# An antibody Fv against a Streptomyces arenae acyl carrier protein

Target, the acyl carrier protein: MSLDALKTILVDSFQIPADQITAEAVPADIGLDSLAFVELSLILEKDLDIKISDDELTDAPTLRDIAALMNERSTMA

Starting Fv, numbered sequentially along each chain: VH: QVQLVQSGGEVKKPGASVKVSCKASGYDMNHHKISWVRQAPGQGLEWMGWITAILGPPKYAQKVQGRVSMTIDTHTSTANMELRSLRSDDTAVYYCAKEALRFQKLNDEEAKDVWGQGTTVTVSS VL: DVVMTQSPLSLPVTLGQPASISCRSSQSLVDRYGDTDLSWFQQRPGQSPRRLIYKVSNRDSGVPDRFSGSGSGTDFTLKISRVEAEDVGVYYCMQDAHSPYTFGGGTKVEIK

The two are predicted to dock like this:
């Protein structure tokens, strides 16, 4: 669920090829830098009402960990 | 041409449930938020919540939390809103509306808001 | 919840004359993007609402240029430079800066 939402955002807003987007992917290895994390944080808040800071996204080791944060924060709302 | 076409009006008794459908045509539901807004007779507009097809769980207004369920069936391009445990003050016209998601790069036509024609729900004993 | 207060509640106008509708929010509508999330809707008699203006001053496609929006922070105005017969209806401001989204109470525009 949250990984699919994350994949959609990464493809559409960040132009990352869909085949690079796996649960095990390391964000830096697929081109997500500090500016990308700020933008991702803003997208998650505005479009999904999910509050995850850019620092929390930066600290996530894999896309699975980002998806886990998304899932955790969407159920708290 | 983007269109949202809603199901027909309904008369219900207190305690019953109602399901209002909203069929989309002319756009990809995966790229938009569907909001539900109601309007009691002679009153203003009240936001009930929104749902996206792929981006997460629906968000509901606190006033209807616990009584409302919103779903999207992307196979049939249909959004549904169910309101349970109806009361007389749920009598209203119910609208669905699409709005663009911020992360999408949409042309002017795709970014334009579109509203369904409204569904009148009357709750009376 | 953010309270959206509109004035006046009723606005009779003469064809061809200007009209002005005020909307005040109980909180700032500036979001984390730096945008101000205030929209104006028109509802003609017997019709669904239609968005005219988003983010304070941006007209939606197909909206005549006689409609303009302005304001900042908590105080907003919708203006119609020359009212036409088709402009009859109820106008609502709406904020989506804060959950839940809330509408103003509406301003009914009538032609004299």
């Amino acid at each position: 669920m949250s990984l699919d939402a994350l994949k959609t955002i990464l493809v559409d807003s960040f132009q990352i090829p869909a085949d690079q987007i796996t649960a095990e992917a390391v964000p830096a290895d697929i081109g997500l830098d500090s500016l990308a994390f700020v933008e991702l944080s803003l997208i998650l808040e505005k479009d999904l009402d999910i509050k995850i800071s850019d620092d929390e996204l930066t600290d996530a080791p894999t896309l699975r960990d980002i998806a886990a944060l998304m899932n955790e924060r969407s159920t708290m709302a | 041409q983007v269109q949202l076409v809603q199901s027909g009006g309904e008369v219900k008794k207190p305690g019953a449930s109602v399901k209002v459908s909203c069929k989309a045509s002319g756009y990809d539901m995966n790229h938009h938020k569907i909001s539900w807004v109601r309007q009691a007779p002679g009153q203003g507009l009240e936001w009930m919540g929104w749902i996206t097809a792929i981006l997460g769980p629906p968000k509901y207004a606190q006033k209807v939390q616990g009584r409302v369920s919103m779903t999207i069936d992307t196979h049939t391009s249909t959004a549904n809103m169910e309101l349970r445990s109806l009361r007389s003050d749920d009598t209203a016209v119910y609208y669905c509306a699409k709005e663009a998601l911020r992360f999408q790069k949409l042309n002017d036509e795709e970014a334009k808001d579109v509203w369904g024609q409204g569904t009148t729900v009357t709750v009376s004993s | 919840d953010v309270v959206m207060t509109q004035s006046p509640l009723s606005l009779p106008v003469t064809l061809g004359q200007p009209a002005s509708i005020s909307c005040r929010s109980s909180q700032s509508l500036v979001d984390r993007y730096g945008d101000t999330d205030l929209s104006w809707f028109q509802q003609r008699p017997g019709q669904s609402p239609r968005r005219l203006i988003y983010k304070v001053s941006n007209r939606d496609s197909g909206v005549p240029d006689r409609f303009s929006g302005s304001g900042s922070g908590t105080d907003f105005t919708l203006k119609i430079s020359r009212v036409e017969a088709e402009d009859v209806g109820v106008y609502y401001c709406m904020q989506d800066a804060h959950s839940p989204y809330t509408f103003g109470g509406g301003t009914k525009v009538e032609i004299k």

All structures and binding effects here are computed predictions, not measurements.

## Light CDR1 and heavy CDR3

Let's talk about R to Y at light position 32. The arginine hydrogen-bonds to target S41, rests against L42 and forms a salt bridge with E45. The swap leaves predicted binding about the same, so the starting design remains the incumbent. Tyrosine trades those contacts for a hydrogen bond to target D54, while heavy R102 reaches target L42, which may compensate.

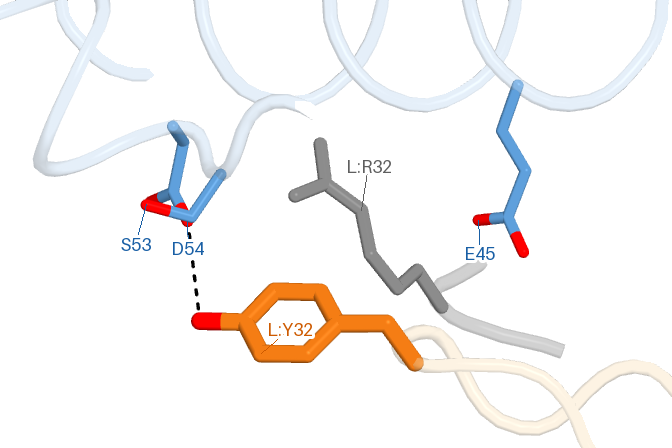
R to Y at light 32 near target E45, S53 and D54, with the old side chain gray, the new one orange and target residues blue. Dashes in these pictures mark polar contacts in a single prediction; the text follows the consensus of the predictions, so the two can differ.

Next is Q to L at heavy position 104, where glutamine hydrogen-bonds to target D12. The predicted consequence is little difference, and the incumbent stays. Leucine leans on D12 without bonding to it, suggesting that the bond is worth little.

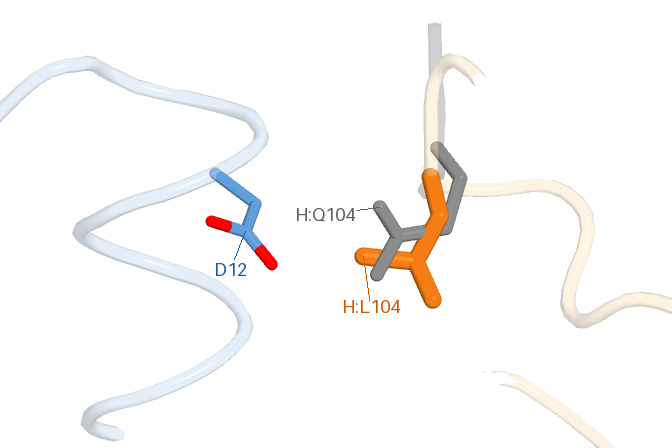
Q to L at heavy 104, beside target D12.

## Around target D47 and L48

With P to I at heavy position 57, replacing a proline that sits against target S74, predicted binding improves. This candidate becomes the incumbent. Isoleucine only grazes S74, but heavy I54 now meets target L48. The benefit may be indirect, with the loop settling differently once proline no longer constrains its backbone.

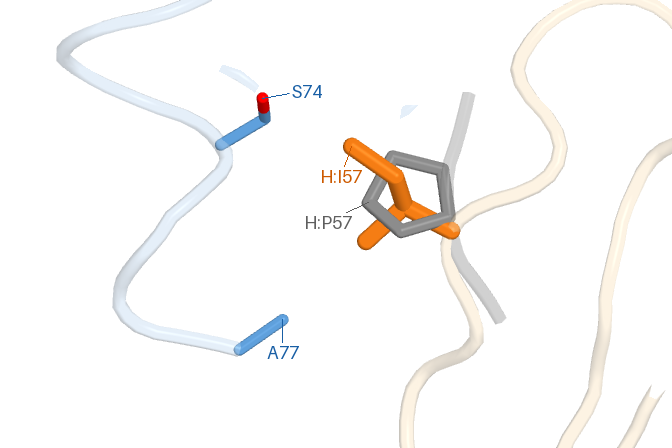
P to I at heavy 57, with target S74 and A77.

Now two swaps come together: I to L at heavy position 54, which touches target L48, and A to E at light position 97, which skims target K46. Against the incumbent, modelled binding is stronger, and both carry forward. Heavy L54 spans target A5, T8 and L48, though heavy L55 lets go of L48. Light E97 forms a salt bridge with K46. Wider nonpolar contact and charge pairing are both plausible reasons, and this candidate cannot separate them.

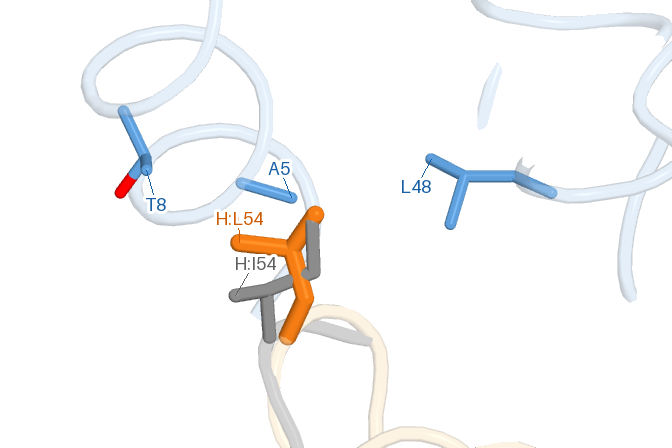
I to L at heavy 54, with target A5, T8 and L48.

Consider T to L at heavy position 52, a threonine just brushing target L48. It hurts predicted binding and is dropped. The leucine reaches L48, but heavy L54 loses its own contact there, so the two may compete for space.

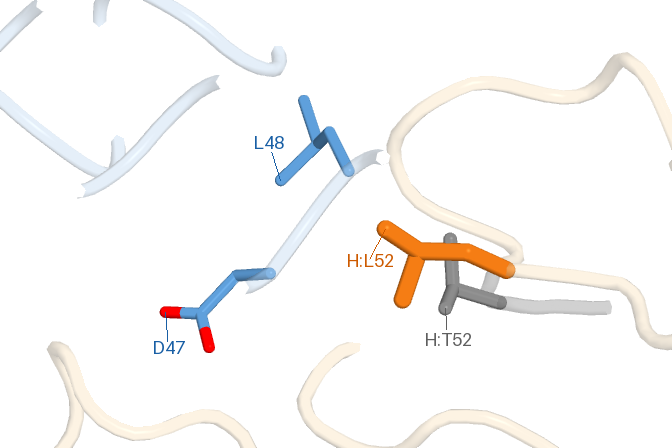
T to L at heavy 52, near target D47 and L48.

The swap L to Y at heavy position 101 replaces a leucine lying against target D47. Computed binding barely shifts, and leucine stays. Tyrosine keeps that contact, while heavy K33, L55 and K59 pick up target D47, L48 and D49, respectively. More contacts need not mean a better design.

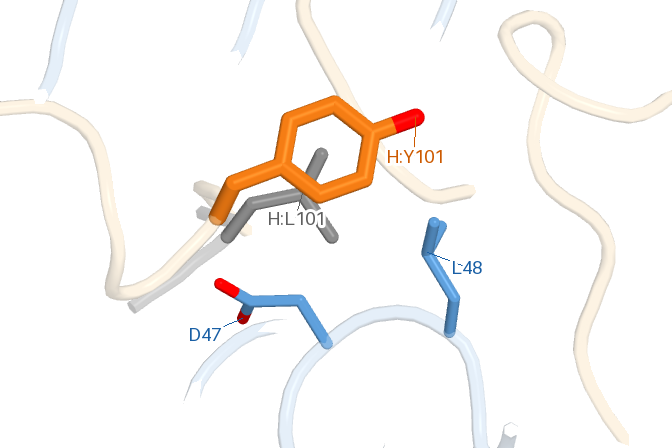
L to Y at heavy 101, with target D47 and L48.

For L to F at heavy position 54, where leucine covers target A5, T8 and L48, predicted binding deteriorates. The incumbent holds. Phenylalanine keeps A5 and L48 but misses T8, and heavy Q104 loses its bond to target D12. A rigid, flat ring probably fits this patch less well than leucine.

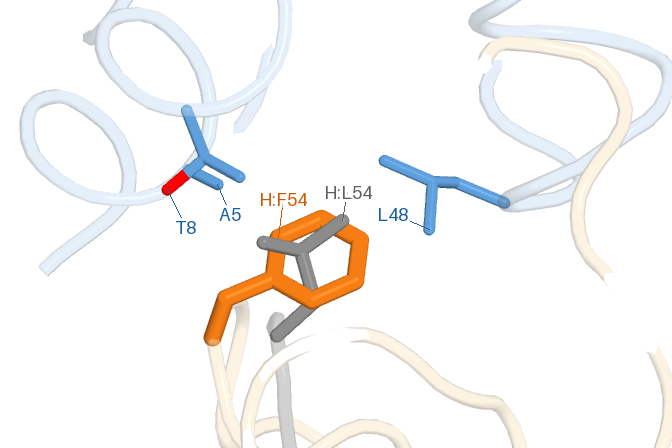
L to F at heavy 54, with target A5, T8 and L48.

Back at the leucine against target D47, L to I at heavy position 101 comes out weaker than the incumbent in the prediction and is discarded. Isoleucine still touches D47, and heavy K33 gains contacts, so the contacts don't explain the loss. Since tyrosine is tolerated, branching close to the backbone may be the trouble.

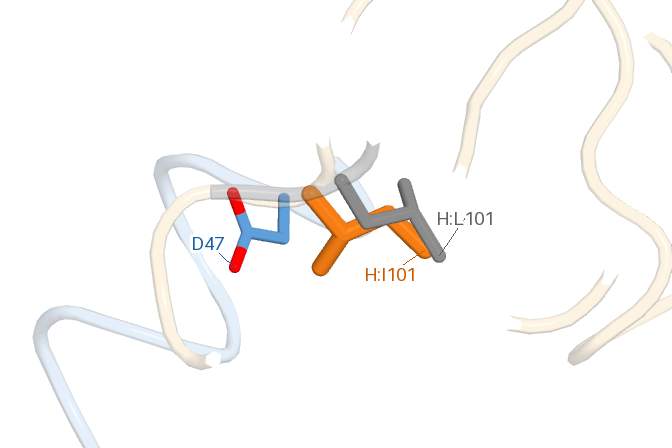
L to I at heavy 101, beside target D47.

## The loops facing target K46 and D12

Take Y to F at light position 33, where tyrosine lies against target L42 and K46. Predicted binding is essentially unchanged, so the swap is not kept. Phenylalanine retains both contacts and adds E45, while heavy F103 slips off target D47. The hydroxyl appears dispensable.

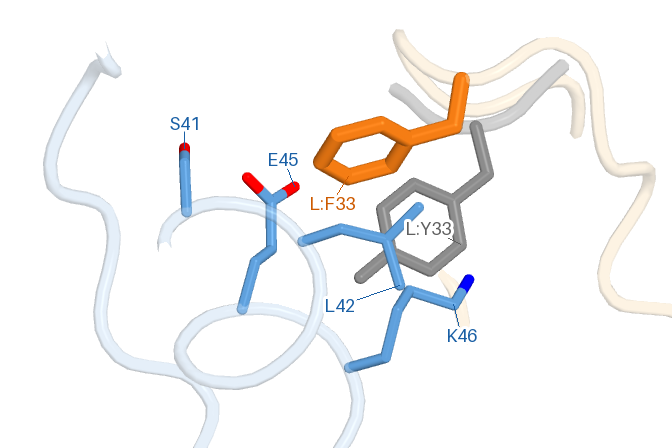
Y to F at light 33, with target S41, L42, E45 and K46.

In R to H at heavy position 102, the outgoing arginine touches target K46 and bonds to D47 through its backbone. The modelled effect is negligible, and arginine stays. Histidine preserves both interactions and adds packing and another hydrogen bond at D47. The backbone bond, available to either residue, may matter more than the side chain.

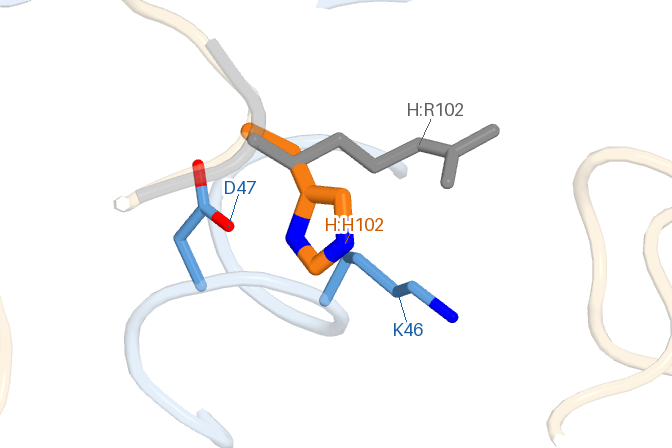
R to H at heavy 102, with target K46 and D47.

The next candidate pairs F to H at heavy position 103 with Y to W at light position 33. The phenylalanine nestles among target T8, I9, D12, I43 and D47, with backbone bonds to S13 and D47; the tyrosine touches target L42 and K46. Predicted binding declines, and neither swap is kept. Tryptophan preserves the tyrosine's contacts, while histidine adds a bond to D47 but loses T8 and I9. A polar ring may suit this partly greasy pocket poorly, though either swap could be responsible.

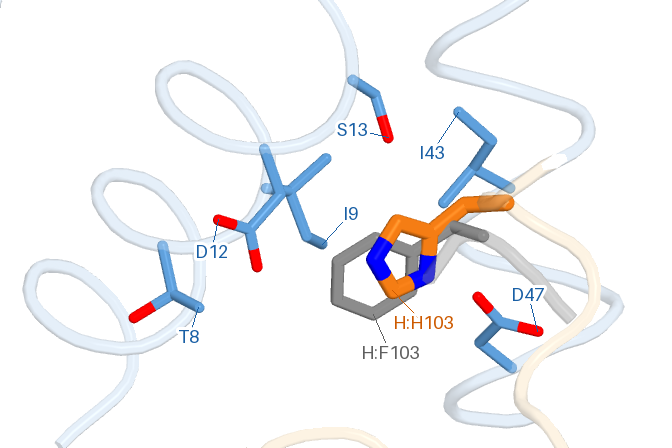
F to H at heavy 103, among target T8, I9, D12, S13, I43 and D47.

Compared with the incumbent, Q to A at heavy position 104, replacing the glutamine bonded to target D12, gives stronger predicted binding. It becomes the new incumbent. Alanine has no stable contact of its own, but heavy H31 now bonds to D12, heavy T52 meets target L48 and heavy L54 extends to target I9. Heavy F103 gives up packing on D47. Because leucine brought no gain here, small size probably helps by letting neighbors settle in.

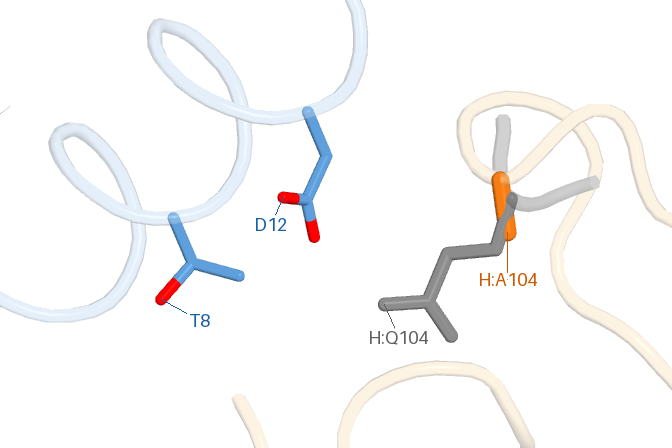
Q to A at heavy 104, near target T8 and D12.

Let's look at D to E at light position 31, an aspartate salt-bridged to target K46. It weakens predicted binding and is set aside. Glutamate keeps the bridge, but light R32 and Y33 lose packing on target E45 and K46, and heavy R102 finds new partners. The longer side chain may push the loop out of position.

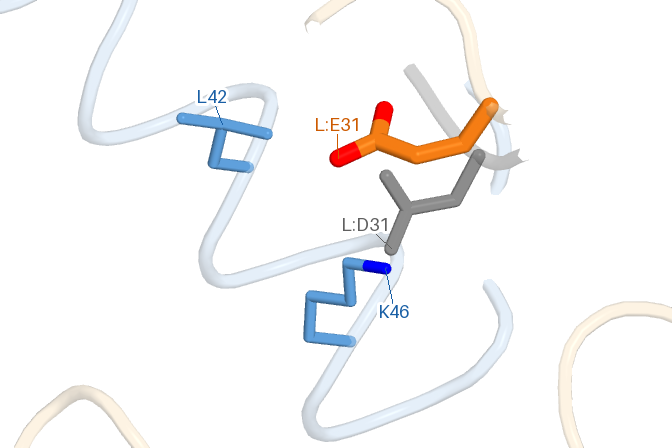
D to E at light 31, with target L42 and K46.

## Along the target's N-terminal helix

The swap L to A at heavy position 54 replaces a side chain now covering target A5, T8, I9 and L48. The predicted result is a large loss, and leucine stays. Alanine scarcely reaches T8, heavy T52 leaves L48, and light E97 ends up near the like-charged target E45. Leucine seems to anchor the whole arrangement, with alanine too short and phenylalanine the wrong shape.

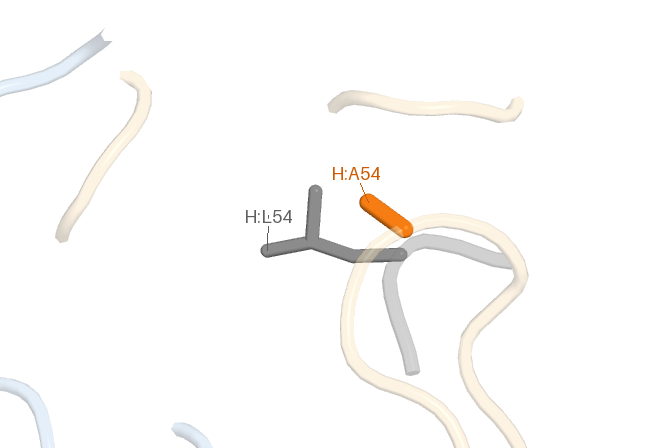
L to A at heavy 54, with no target residue close enough to draw.

For F to V at heavy position 103, whose ring contacts target T8, I9, D12, S13 and I43, computed binding worsens. The incumbent stands. Valine keeps the backbone bonds to S13 and D47 but packs only against I9. Being nonpolar is apparently not enough; the side chain must also fill the pocket.

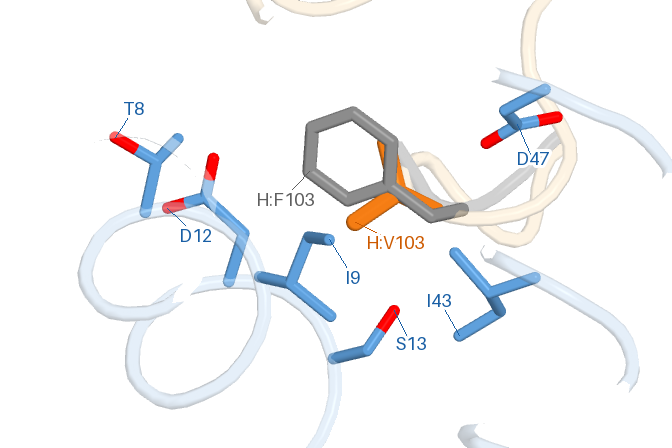
F to V at heavy 103, among target T8, I9, D12, S13, I43 and D47.

Then comes K to N at heavy position 105, a lysine that only grazes target S13. Predicted binding matches the incumbent's, and lysine stays. Asparagine is just as remote, so this position probably contributes little.

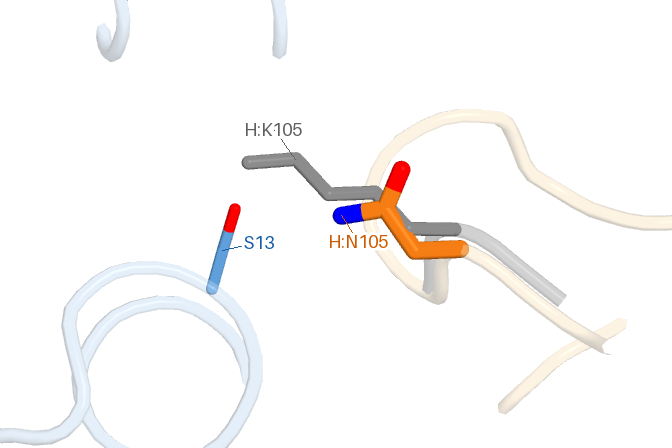
K to N at heavy 105, near target S13.

## What this target wants

The best design carries I to L at heavy 54, P to I at heavy 57, Q to A at heavy 104 and A to E at light 97. Its predicted binding is far better than the start's, with moderate confidence in the modelled interface.

Best design: VH: QVQLVQSGGEVKKPGASVKVSCKASGYDMNHHKISWVRQAPGQGLEWMGWITALLGIPKYAQKVQGRVSMTIDTHTSTANMELRSLRSDDTAVYYCAKEALRFAKLNDEEAKDVWGQGTTVTVSS VL: DVVMTQSPLSLPVTLGQPASISCRSSQSLVDRYGDTDLSWFQQRPGQSPRRLIYKVSNRDSGVPDRFSGSGSGTDFTLKISRVEAEDVGVYYCMQDEHSPYTFGGGTKVEIK

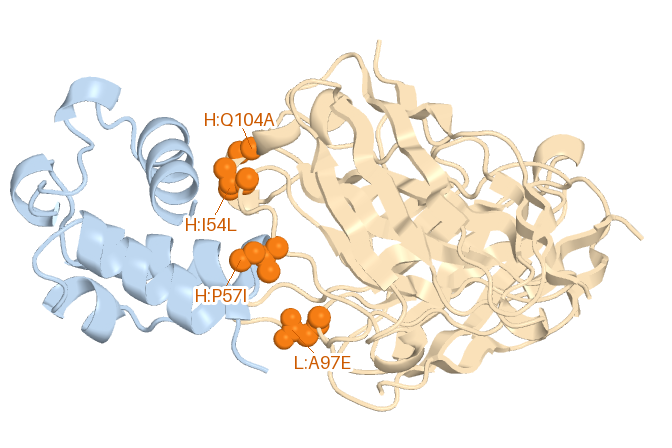
The final complex, with the target pale blue, the binder pale orange and side chains that differ from the start as orange spheres.

The predictions favor two well-fitted nonpolar anchors: leucine at heavy 54, across target A5, T8, I9 and L48, and phenylalanine at heavy 103, between the N-terminal helix and target I43. Backbone bonds from heavy 102 and 103 hold target D47 and S13. Around these anchors, the models prefer alanine at heavy 104 and isoleucine over proline at heavy 57.

Target K46 is met by acids, light D31 and D37, with an aromatic ring at light 33 alongside. Light E97's salt bridge is absent from the final model, so its value remains uncertain. Light 32 and heavy 102 and 105 each tolerate the alternative tried.

The predictions argue against shrinking either anchor, putting phenylalanine at heavy 54, crowding it with leucine at heavy 52, using isoleucine at heavy 101 or lengthening the acid at light 31.